The target was the transcriptional regulator MraZ from Meiothermus.

Target sequence: MTGEHHYALDEKGRLLLPKAFRDELRDGLVITRGLEGCLYGFPLVAWQRVEAELAQLPITNPKAAALARFLIGGALKGRLDAAGRTTLTPQLLSHADIREEVVIIGMKNRFELWSPGRWSEELARLTSPQAQRDGLELIQTFLR

Starting minibinder: QRSPAEEAADVLQGLLRIFADDFEGFDEDLSDAVEELVADDRDSPLNIFQFLQSYARLLALQRQ

Every structure and binding effect described here was computed, not measured.

Tyrosine in place of the binder's Glu7, versus the starting design: far weaker predicted binding. From helix 1, the glutamate had rested against the target's Asn61 and Pro62, with a backbone hydrogen bond to Asn61 and a salt bridge to Lys63. The candidate could not be placed reliably, but a bulky, uncharged ring may have suited this polar spot poorly.

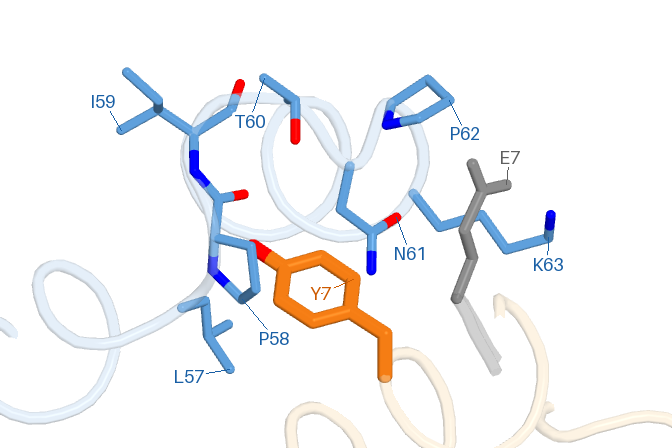
Tyrosine (orange) in place of Glu7 (gray), overlaid on the earlier pose, with target residues including Asn61, Pro62 and Lys63 in blue. Here and below, any dashes link polar atoms that lie close in one sampled model; a bond that most other predictions lack is treated as absent in the text.

Consider asparagine in place of Arg57, which sharply worsened modelled binding relative to the start. This helix 3 arginine had formed salt bridges with the target's Glu36, Glu112 and Glu122 while lying against Met107, Trp114 and Trp119. No dependable complex emerged; a short, neutral amide presumably could neither span that pocket nor balance its charge.

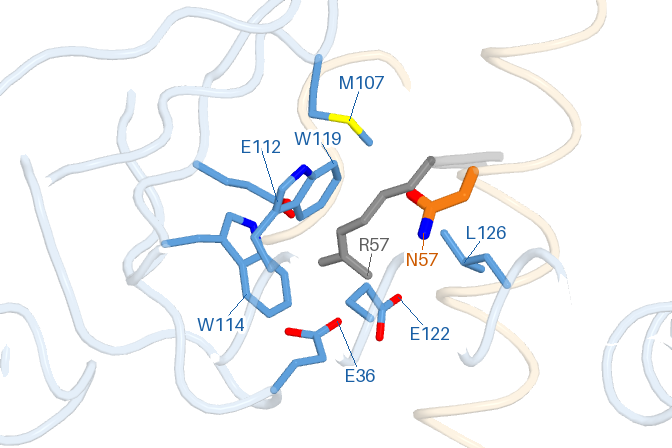
Asparagine in place of Arg57, overlaid on the earlier pose, among the target's Glu36, Glu112 and Glu122.

The predicted affinity conferred by methionine in place of Phe51 and lysine in place of Arg57 trailed far behind that of the start. Phe51, also in helix 3, had touched the target's Asp134, Gly135 and Leu138. The new binding mode was uncertain. Lysine kept the charge but lacked arginine's broad hydrogen-bonding group, a plausible cost, although the mutations were not separated.

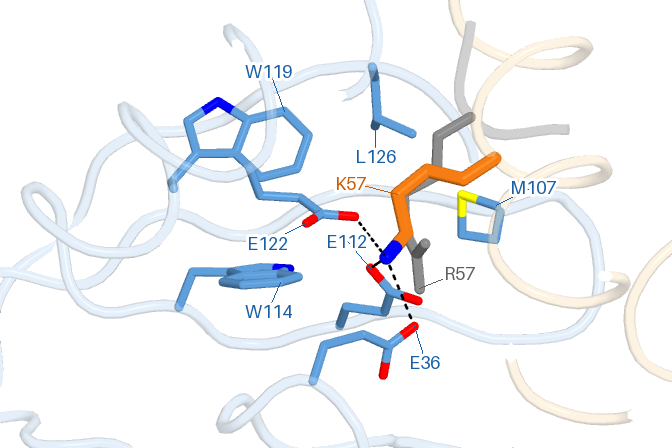
Lysine in place of Arg57, with the target's Glu36, Glu112, Trp114 and Glu122.

With proline in place of Arg42 and methionine in place of Leu52, computed affinity came out ahead of the start. The binder's loop position 42 had no lasting target contact either way. In helix 3, leucine had reached only the target's Phe142, whereas methionine also met Leu138 and Ile139. The binder's Phe26 gained contact with target Phe142, while its Arg17 lost a salt bridge to target Glu53. Fuller hydrophobic packing, a stiffer loop or both may have helped. This candidate became the current lead.

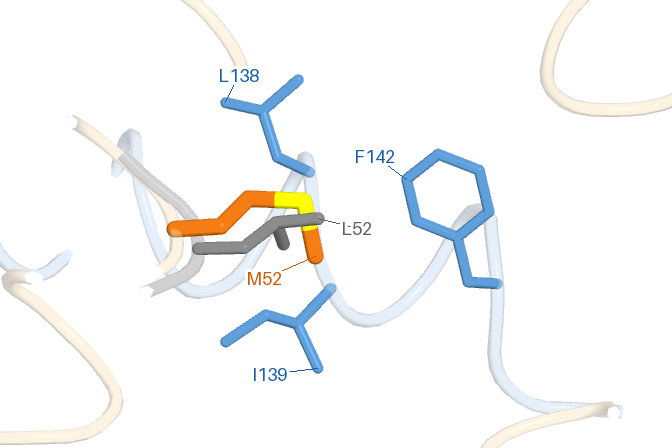
Methionine in place of Leu52, with the target's Leu138, Ile139 and Phe142.

Valine in place of Asp10 and tyrosine in place of Leu30, versus the current lead: weaker in the prediction. In helix 1, valine still touched the target's Pro58 but could not reproduce aspartate's hydrogen bond to Asn61. The loop tyrosine met target Phe142, as leucine had. The binder's Arg17 regained its salt bridge, while its Glu7 lost one. The missing hydrogen bond was a possible cause, though neither mutation was tested alone.

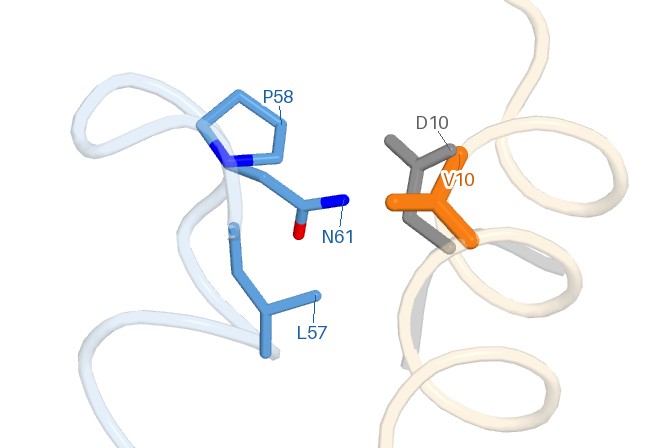
Valine in place of Asp10, near the target's Leu57, Pro58 and Asn61.

Alanine in place of Ile48 lowered expected binding relative to the current lead. The helix 3 isoleucine had only grazed the target's Leu138, and alanine made no consistent contact. So small a change hardly explained the result; the larger side chain may have supported the binder's own fold.

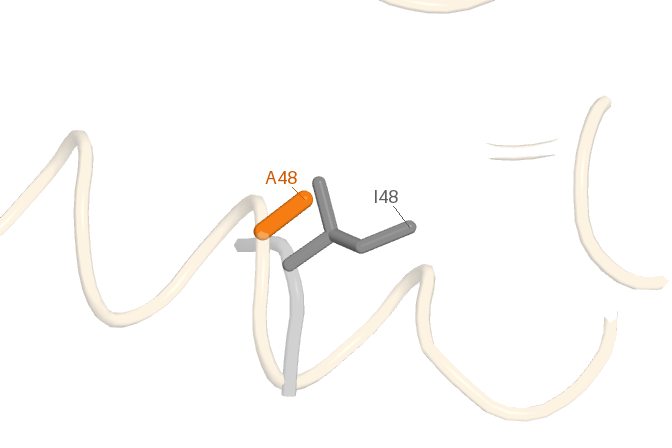
Alanine in place of Ile48, with no target residue near enough to draw.

The modelled affinity conferred by glycine in place of Asp21 fell short of the current lead's. This helix 1 aspartate had made a salt bridge to the target's Arg49 and a hydrogen bond to Asn109; glycine merely brushed Lys108 and Asn109. The binder's Asp10 also lost its hydrogen bond. Besides removing polar contacts, glycine may have loosened the helix.

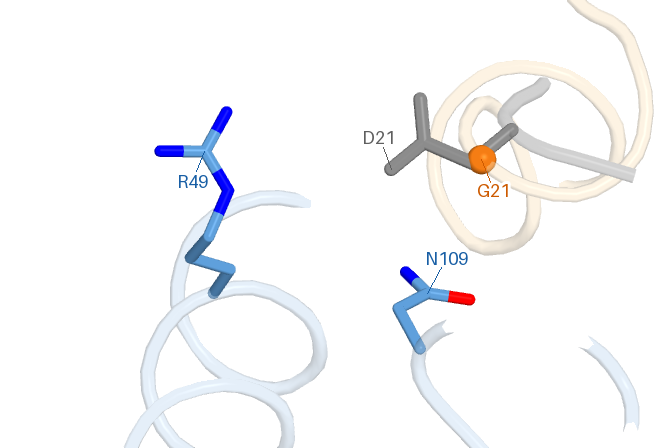
Glycine in place of Asp21, with the target's Arg49 and Asn109.

Set against the current lead, the candidate with methionine in place of Ala56 came out far behind in predicted affinity. Both side chains only skimmed the target's Met107 from helix 3, leaving no local explanation. In helix 1, the binder's Val11, Phe19 and Asp21 gained contacts, but Glu7 lost its hold on target Asn61 and Lys63. The added bulk may have shifted the helices.

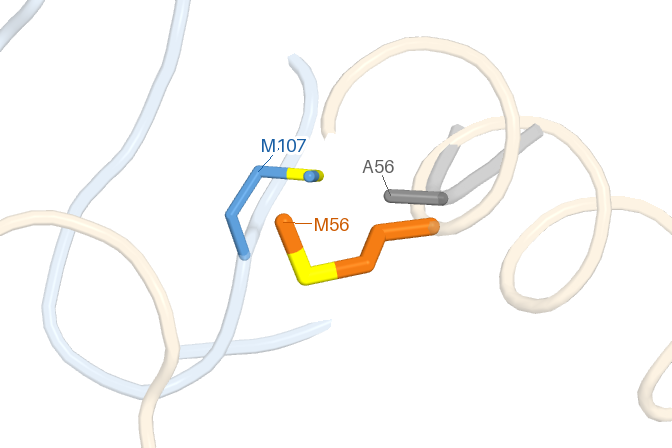
Methionine in place of Ala56, beside the target's Met107.

Tryptophan in place of Phe19, versus the current lead: much weaker computed binding. The helix 1 phenylalanine had nestled against the target's Tyr40, Phe42 and Arg110. Tryptophan gave no trustworthy pose, suggesting that a site suited to a single ring could not accommodate a fused pair.

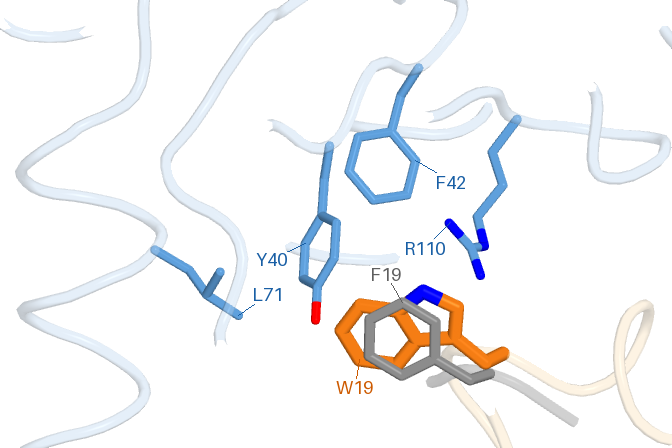
Tryptophan in place of Phe19, among the target's Tyr40, Phe42, Leu71 and Arg110.

Consider arginine in place of Glu7 with alanine in place of Asp10, which left predicted binding far below the current lead's. These helix 1 acids had engaged the target's stretch from Pro58 to Lys63, and without them the binder's position was unresolved. Reversing a charge near that lysine and removing a hydrogen-bonding side chain could each have contributed.

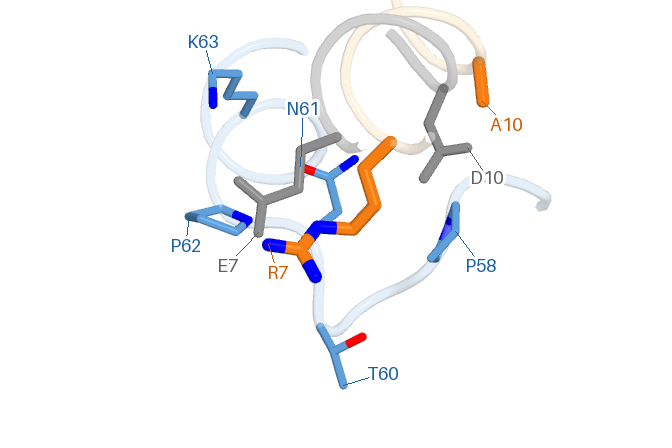
Arginine and alanine in place of Glu7 and Asp10, overlaid on the earlier pose, near the target's Pro58, Asn61 and Lys63.

The expected affinity conferred by lysine in place of Ser54 trailed the current lead's by a wide margin. From helix 3, serine had hydrogen-bonded to the target's Glu122 and Arg125. Lysine yielded no convincing placement. Despite the nearby glutamate, it was perhaps too long, or repelled by the arginine.

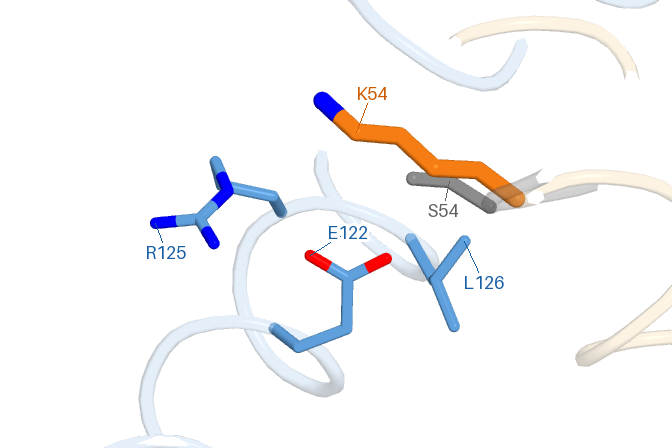
Lysine in place of Ser54, with the target's Glu122, Arg125 and Leu126.

The modelled affinity of the candidate with phenylalanine in place of Tyr55 came out behind the current lead's. The helix 3 tyrosine had covered the target's Gly135, Leu136 and Ile139, and phenylalanine no longer reached Leu136. The hydroxyl apparently added useful reach or helped orient the ring.

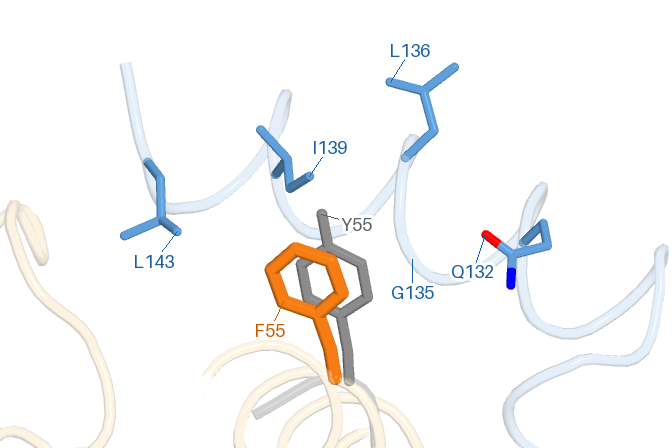
Phenylalanine in place of Tyr55, with the target's Gly135, Leu136 and Ile139.

Proline in place of Glu28, versus the current lead: stronger predicted binding. The loop glutamate had made no persistent target contact, and proline only brushed the target's Phe142, so contacts explained little. Proline restricts the backbone and may have held the loop in a favorable shape. The mutation joined Pro42 and Met52 in the current lead.

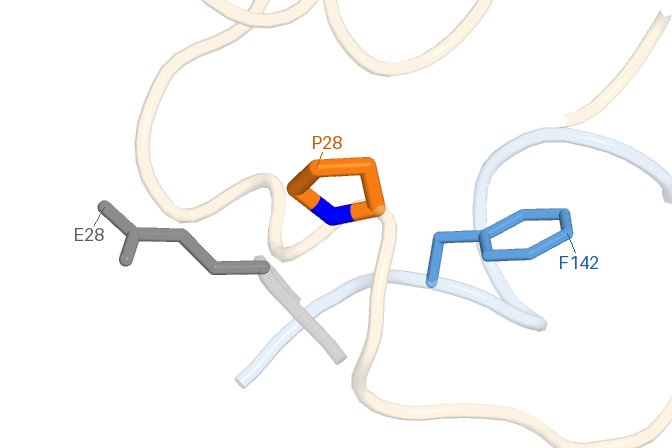
Proline in place of Glu28, near the target's Phe142.

Consider isoleucine in place of Phe51, which improved computed binding over the current lead. In that design, the helix 3 phenylalanine had leaned only on the target's Leu138. Isoleucine touched both Leu138 and Asp134, although the binder's Met52 lost its contact with that leucine. A compact, branched side chain may have fitted the target's helix more closely. This mutation was also carried forward.

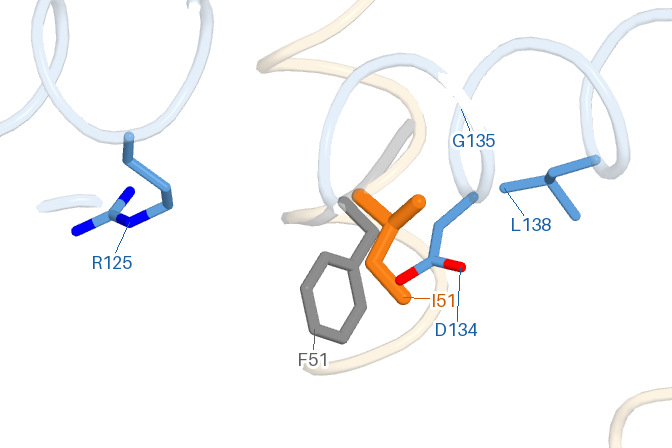
Isoleucine in place of Phe51, with the target's Asp134, Gly135 and Leu138.

The predicted affinity conferred by histidine in place of Arg2 and lysine in place of Glu24 roughly equalled the current lead's. Of these binder loop positions, 2 had no stable target contact either way, while 24 traded a salt bridge with target Lys108 for a faint touch on Leu143. The binder's Leu15, Phe26 and Leu30 gained hydrophobic contacts as its Ala33 and Tyr55 lost some. Gains and losses may have cancelled, and neither mutation was kept.

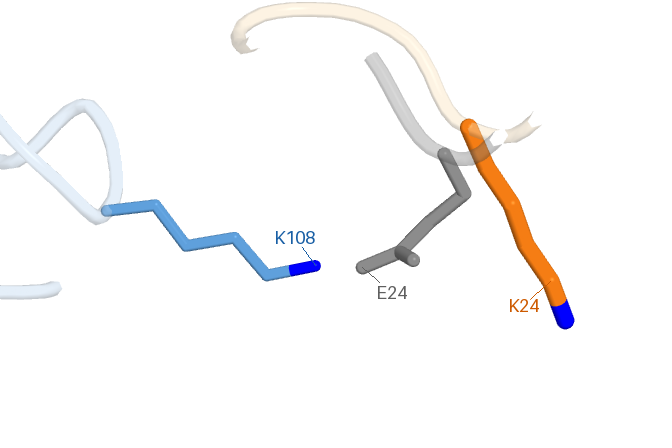
Lysine in place of Glu24, with the target's Lys108.

With histidine in place of Phe23 and tryptophan in place of Tyr55, modelled affinity came out far behind the current lead's. The loop histidine still met the target's Ile139, and tryptophan retained tyrosine's partners, so direct contacts did not explain the drop. Elsewhere in the binder, Glu7, Leu15 and Met52 gained contacts, while Phe26, Ala33 and Leu58 parted from target Ile139, Phe142 and Leu126, respectively. Histidine's polarity or tryptophan's bulk may have disturbed the surrounding packing.

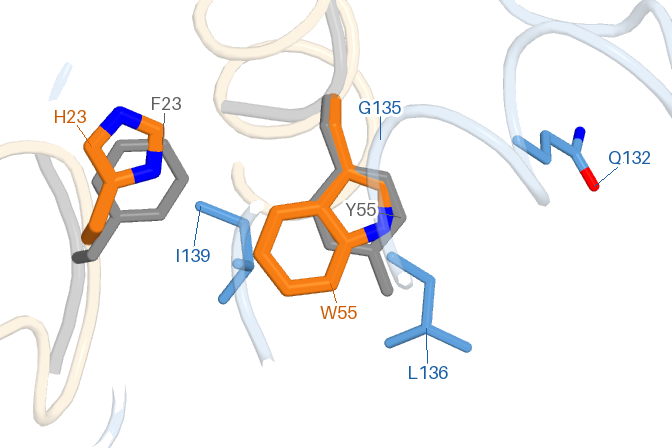
Histidine and tryptophan in place of Phe23 and Tyr55, with the target's Gly135, Leu136 and Ile139.

The best design overall carried proline in place of both Glu28 and Arg42, isoleucine in place of Phe51 and methionine in place of Leu52. It was predicted to bind far better than the start, with a confidently modelled interface.

Final sequence: QRSPAEEAADVLQGLLRIFADDFEGFDPDLSDAVEELVADDPDSPLNIFQIMQSYARLLALQRQ

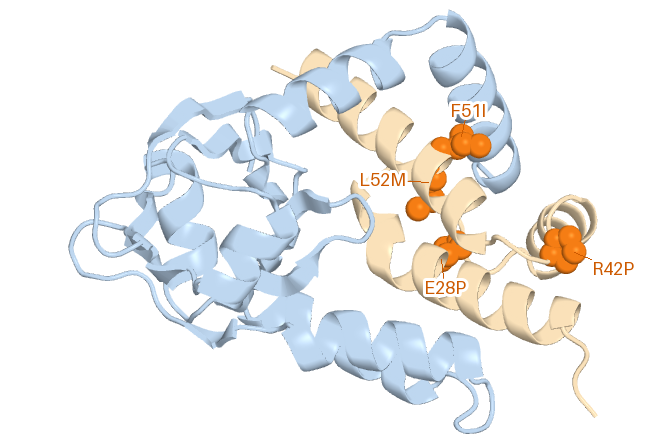
The final complex, with the target pale blue, the binder pale orange and side chains differing from the start as orange spheres.

Against MraZ, the predictions favored a binder with arginine at 57 for the target's Glu36, Glu112 and Glu122, and a small hydrogen-bonding serine at 54. Along helix 1, they favored phenylalanine at 19 against target Tyr40 and Phe42, aspartate at 21 facing target Arg49, and acids at 7 and, less certainly, 10 near target Asn61.

The target's hydrophobic surface around Leu138, Ile139 and Phe142 was best served in the models by isoleucines at binder positions 48 and 51, tyrosine at 55 and methionine at 52, the last introduced together with proline at 42. Proline at 28 helped with little direct contact. The predictions argued against extra bulk at binder positions 19, 54 and 56, trimming the side chains at 21, 48 and 55, and giving up the charged residues at 7 and 57.